Q: The target is the bacterial tRNA threonylcarbamoyladenosine biosynthesis protein TsaE: MPSFISQSSRETTKLGESLAHDFVGGEVLALIGDLGAGKTCLSQGIAKGLGIKKIISSPTFVVMKVYNLKDKPGIKKFCHIDAYRLNSAEDLVAIGALDYLNRADTVTVVEWAEKIKDIWPKDTILIDIKHQTENSRKINIKKGKIKKG

The starting minibinder is: GRVRAFYIRTPAELRRKSRRLLRAVERAGDPELYAKLAELLRAIAELVRARSKERDVYGWLIDSPRGVVHIFLKSEGDRYRLTYRYRRKPPQ

A: The structures, and every verdict on whether binding rises, falls or holds, are computed rather than measured.

Q: The first round combines K36Q, A43M, E54R and L61F in the binder. Gain, loss, or wash?

A: A predicted wash, so the starting design remains our reference, the best so far. On the binder's second strand, Phe61 keeps leucine's backbone hydrogen bond to the target's own Phe61 and adds packing against target Val63, Arg85, Leu86 and Asp91. But E54R removes a salt bridge to target Lys54, K36Q loosens contact with target Phe61, and binder Met43 only grazes target Thr60. These effects may cancel.

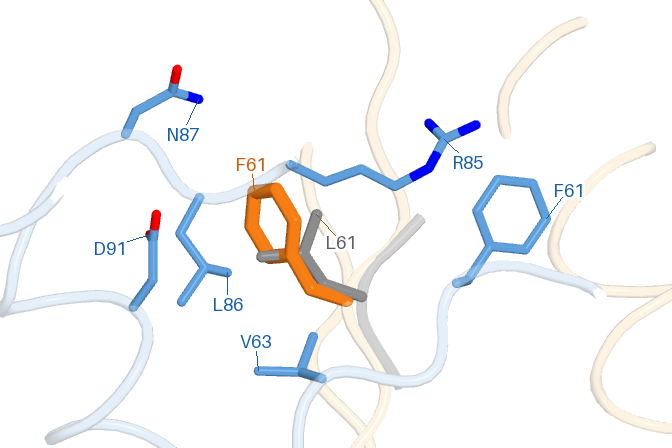
L61F, with the old side chain gray, the new one orange, and target residues including Phe61, Val63, Arg85, Leu86 and Asp91 blue. Dashes in these pictures mark polar contacts in a single prediction; the text follows the consensus of the predictions, so the two can differ.

Q: Would R85K be a gain or a loss for binding?

A: Neither, by the prediction. Binder Arg85, on the fourth strand, forms a salt bridge with target Glu90. The shorter lysine keeps the charge but loses that pairing and merely brushes target Ala94.

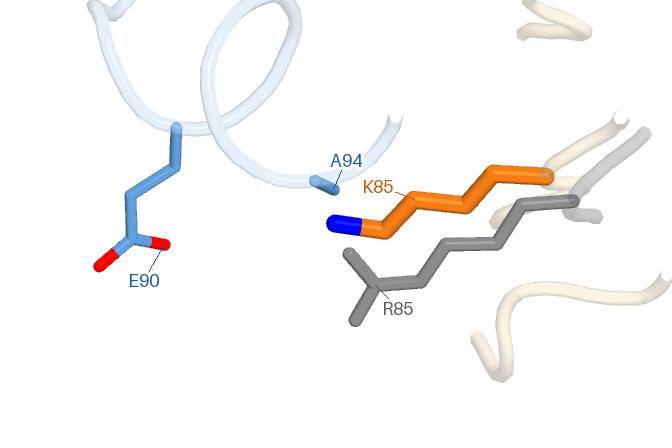
R85K beside target Glu90 and Ala94.

Q: Rate R85A as positive, negative, or null for affinity.

A: Null, the prediction suggests. Alanine gives up the bridge to target Glu90 and makes no lasting contact in its place. Both substitutions imply that this bridge is dispensable here.

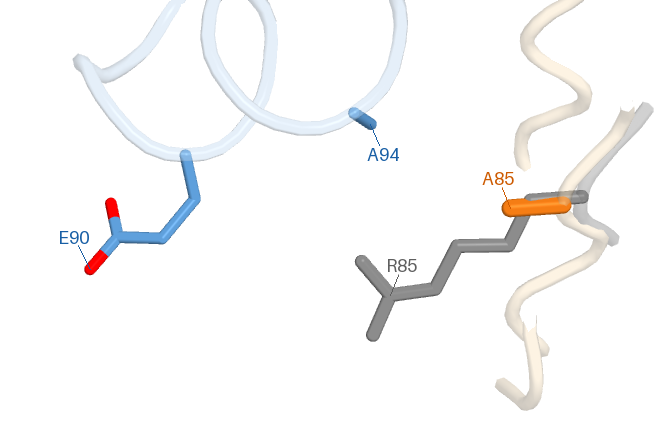
R85A with target Glu90 and Ala94.

Q: If we make R55V, do we lose affinity?

A: No, predicted affinity rises greatly, and this becomes the reference. In the loop before the binder's second strand, Arg55 hardly reaches target Asn68, whereas valine rests against target Tyr67. A compact, β-branched hydrophobic residue may suit both that ring and the extended backbone nearby. The bridge from binder Arg85 to target Glu90 disappears.

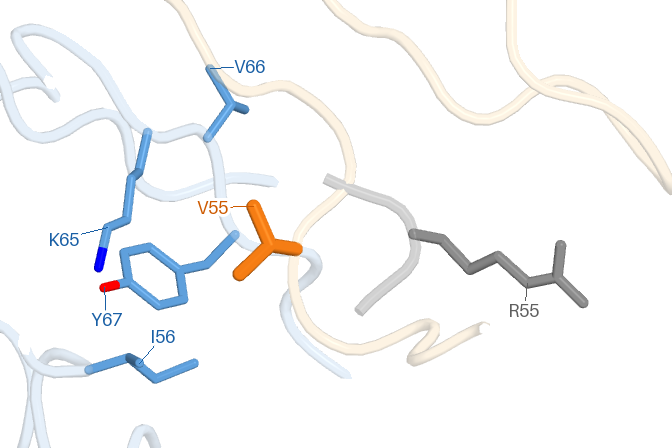
R55V near target Lys65, Val66 and Tyr67, with the old binder laid onto the new pose.

Q: A quick check on E39Q, V55Y, D56T and L61F together: gain, loss, or wash?

A: A large predicted loss. Binder Thr56 keeps the backbone bond to target Val66 but lacks aspartate's salt bridge to target Lys77. The others add packing: binder Gln39 with target Thr60, binder Tyr55 with target Lys65, and binder Phe61 with target Val63, Arg85 and Leu86. The missing charge or the bulky tyrosine could be responsible, but this round cannot separate the four.

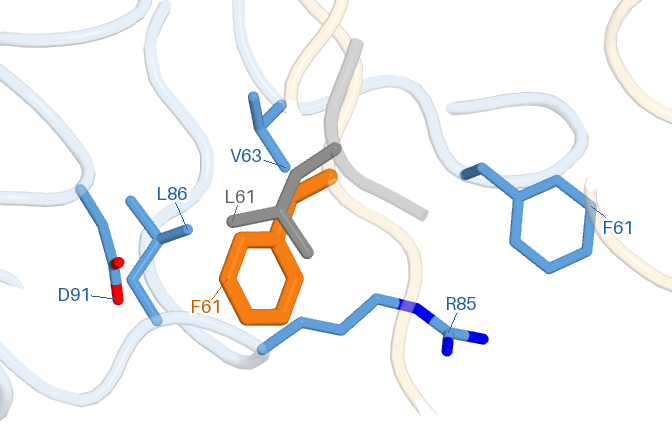
L61F among target Phe61, Val63, Arg85, Leu86 and Asp91.

Q: Would T83R be a gain or a loss?

A: A predicted gain, and it joins R55V in the reference. Thr83, on the binder's fourth strand, has no stable target contact, while arginine reaches lightly to target Ala94, Ile95 and Gly96. Its charge may suit the backbone carbonyls at this helix end. Binder Arg85 also regains target Glu90, although binder Phe72 leaves target Met64 and Ile95.

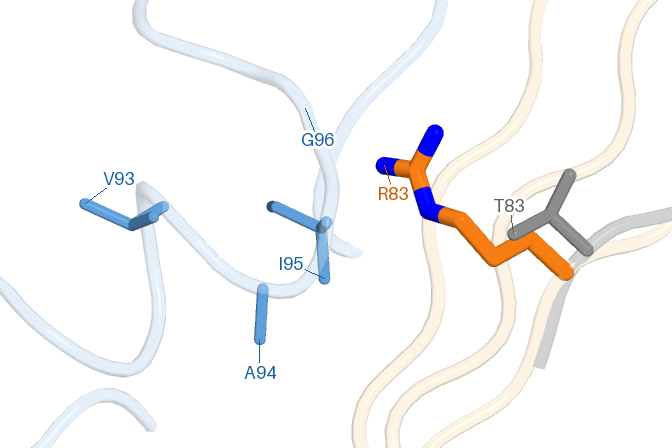
T83R near target Val93, Ala94, Ile95 and Gly96.

Q: How does L47I rate: positive, negative, or null?

A: Null in the computed comparison. Leu47, on the binder's second helix, lies against target Pro59. Isoleucine loses that contact without evident cost, which suggests it contributes little.

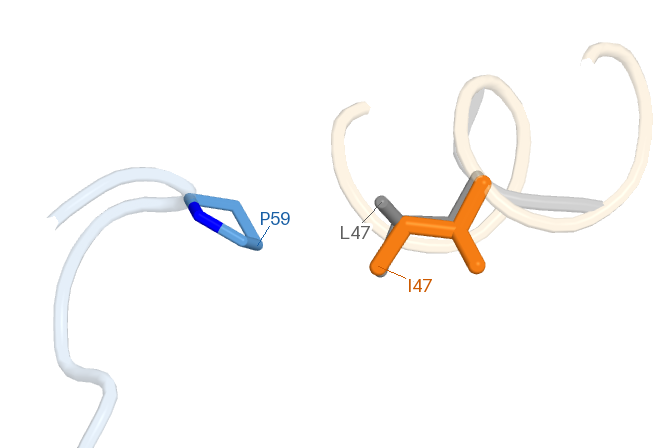
L47I and target Pro59.

Q: If we combine L40A, L47I, F72N and S75R, do we lose affinity?

A: No, we are predicted to gain it, and all four enter the reference. On the binder's third strand, Asn72 trades phenylalanine's packing against target Gly96 for a hydrogen bond to the backbone of target Ile95. Binder Arg75 skims target Asn68, where serine has no steady partner. L40A and L47I give up target Phe61 and Pro59, respectively.

Elsewhere, binder Glu39 gains a hydrogen bond to target Thr60, binder Val55 adds target Lys65, and binder Leu61 shifts from target Asp91 to Val63. The new hydrogen bonds plausibly help, but no single substitution can take the credit.

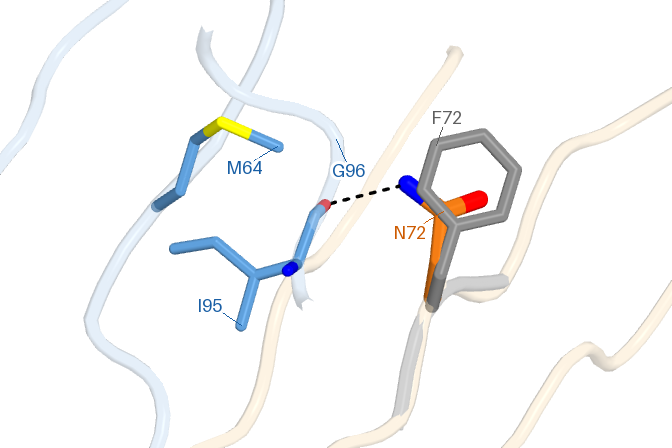
F72N beside target Met64, Ile95 and Gly96.

Q: W60I next: gain, loss, or wash?

A: A computed wash. Like tryptophan, isoleucine on the binder's second strand covers target Phe61 and Val62, so the large ring seems unnecessary. Nearby contacts reshuffle: binder Ala40 and Ala43 replace binder Lys36 against target Phe61, and binder Glu39 loses its hydrogen bond to target Thr60.

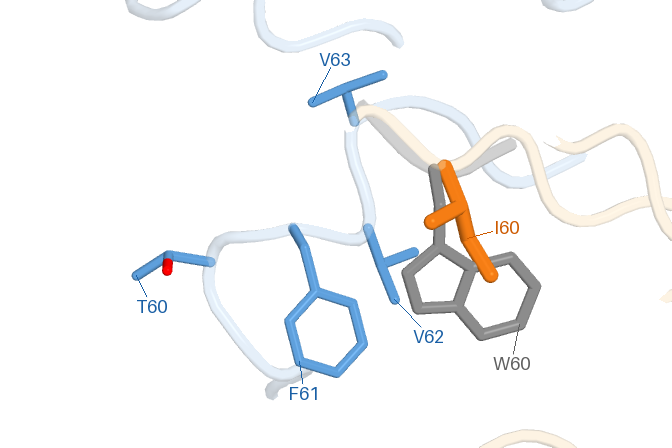
W60I with target Thr60, Phe61, Val62 and Val63.

Q: Would K36W, V55Y, G59F and R75T together be a gain or a loss?

A: A loss, predicted to be large. Binder Phe59 retains glycine's backbone bonds to target Val63 and Met64 but pushes a ring among target Met64, Ile95, Gly96, Ala97 and Tyr100. Binder Trp36 and Tyr55 keep their predecessors' partners, while Thr75 drops the faint contact with target Asn68. Binder Glu39 also leaves target Phe61, and binder Leu61 leaves target Arg85.

Crowding at binder position 59 is one plausible cause. However, V55Y also appears in the earlier large loss, and neither substitution is isolated.

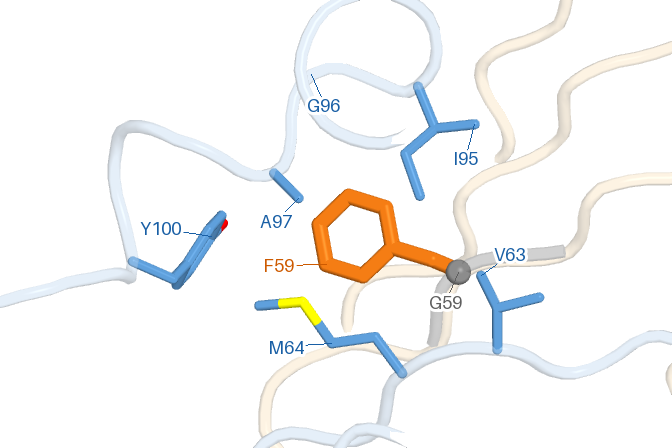
G59F among target Val63, Met64, Ile95, Gly96, Ala97 and Tyr100.

Q: Rate D63S for affinity: positive, negative, or null?

A: Null is the expectation. Asp63, on the binder's second strand, only just meets target Asn87, and serine has no lasting contact. There seems to be little to lose here.

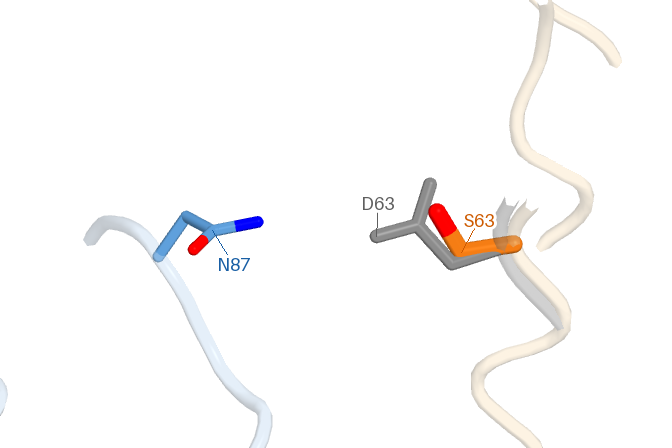
D63S near target Asn87.

Q: If we make W60F, does affinity fall?

A: No, modelled affinity is kept. Binder Phe60 sits against target Phe61 and Val62, just as tryptophan does. Together with W60I, this suggests that hydrophobic side chains of quite different shapes can serve.

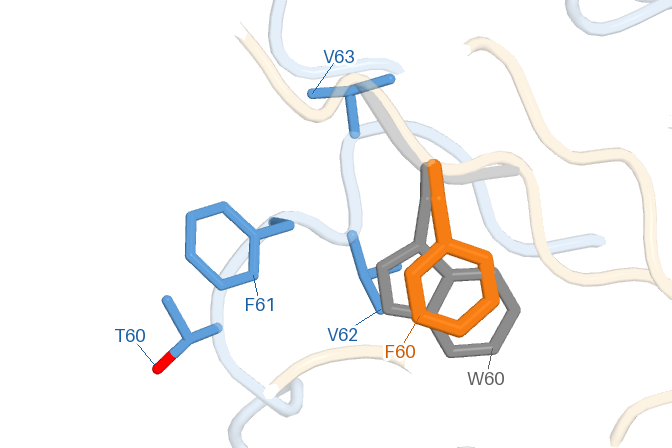
W60F beside target Thr60, Phe61, Val62 and Val63.

Q: A quick check on K36R: gain, loss, or wash?

A: A wash, as modelled. Either side chain reaches from the binder's second helix to target Phe61. Arginine also brings its positive charge near target Arg85, with no apparent net penalty, and binder Leu61 picks up target Asp91.

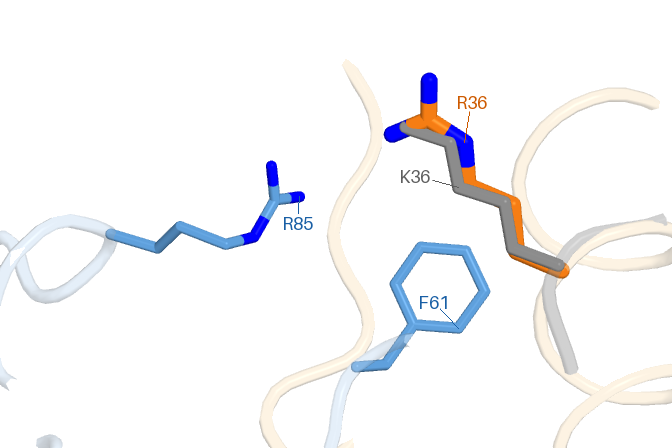
K36R with target Phe61 and Arg85.

Q: Would E54S be a gain or a loss for binding?

A: Neither one is predicted. In the reference, this binder loop residue forms a backbone-to-backbone hydrogen bond with target Asn68. Serine makes the same bond, which probably explains why the glutamate can go.

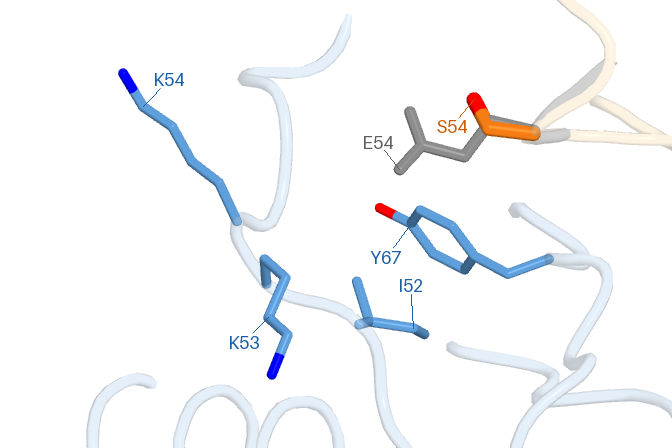
E54S near target Ile52, Lys53, Lys54 and Tyr67.

Q: Is the set K36L, A43K, Y58V and I62L positive, negative, or null?

A: Negative for predicted affinity. Binder Val58 still meets target Val62 and Lys65, though with a smaller side chain than tyrosine. Binder Lys43 contacts target Thr60 where alanine contacts target Pro59, and binder Leu36 and Leu62 both lie against target Phe61.

Meanwhile, binder Glu39 and Trp60 lose that same ring, and Glu39 loses its hydrogen bond to target Thr60. A poorer fit around this target loop may be the cause, though the blame cannot be assigned to one substitution.

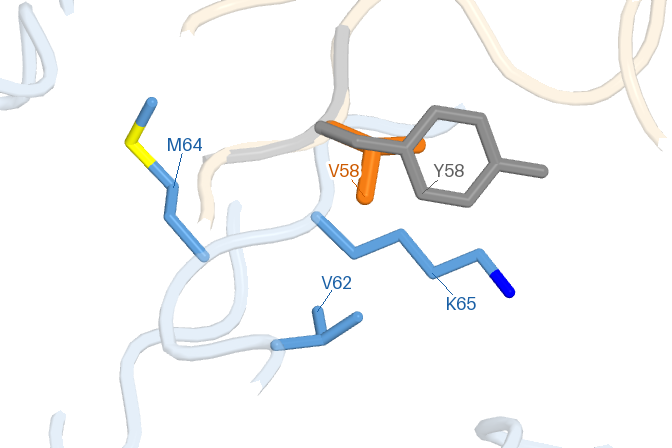
Y58V beside target Val62, Met64 and Lys65.

Q: If we make R75K, do we lose affinity?

A: No, it is expected to hold, and the reference stays. Lysine on the binder's third strand loses arginine's glancing contact with target Asn68, so that contact appears unimportant.

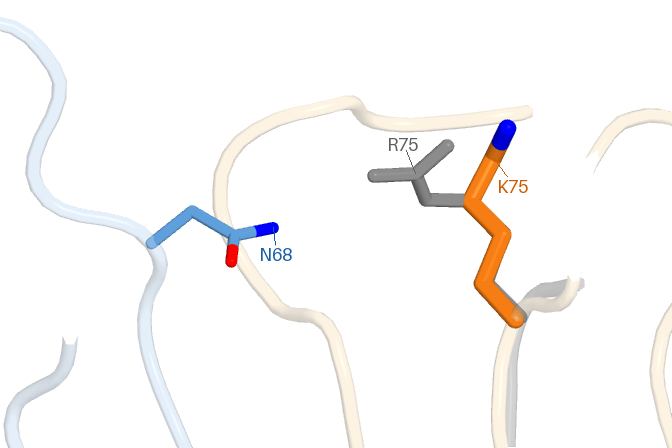
R75K and target Asn68.

Q: Which design ranks best overall?

A: The one carrying L40A, L47I, R55V, F72N, S75R and T83R. It is predicted to bind far better than the start, with a confidently modelled interface.

Its sequence is: GRVRAFYIRTPAELRRKSRRLLRAVERAGDPELYAKLAEALRAIAEIVRARSKEVDVYGWLIDSPRGVVHINLKREGDRYRLRYRYRRKPPQ

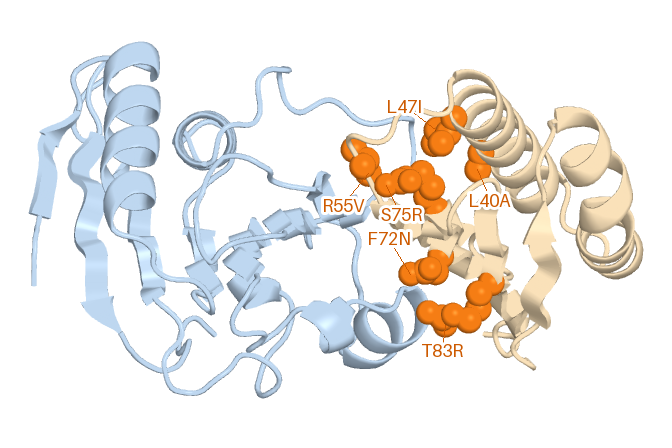
The whole final complex, with the target pale blue, the binder pale orange, and side chains that differ from the start as orange spheres.

Q: What does this target want from a binder?

A: The predictions favor a binder strand, here Asp56 to Leu61, paired through its backbone with the target stretch from Phe61 to Val66. The clearest side-chain preference is for valine over arginine at binder position 55, against target Tyr67. Arginine at binder position 83 is also favored on its own, and in the final model it hydrogen-bonds to the backbone of target Ala94. Along the same target helix, binder His70 bonds to Asp91 and binder Asn72 to the Ile95 backbone, though their individual worth is untested.

Around target Phe61 and Val62, the models accept tryptophan, phenylalanine or isoleucine at binder position 60. Binder positions 36, 47, 54, 63, 75 and 85 tolerate the single substitutions tried.

The cautions come from combined substitutions, so they are less certain. The predictions favor avoiding bulky rings at binder positions 55 and 59, keeping binder Asp56 opposite target Lys77, and preserving the fit of binder Glu39, Ala43 and Tyr58 around the target loop from Pro59 to Val62.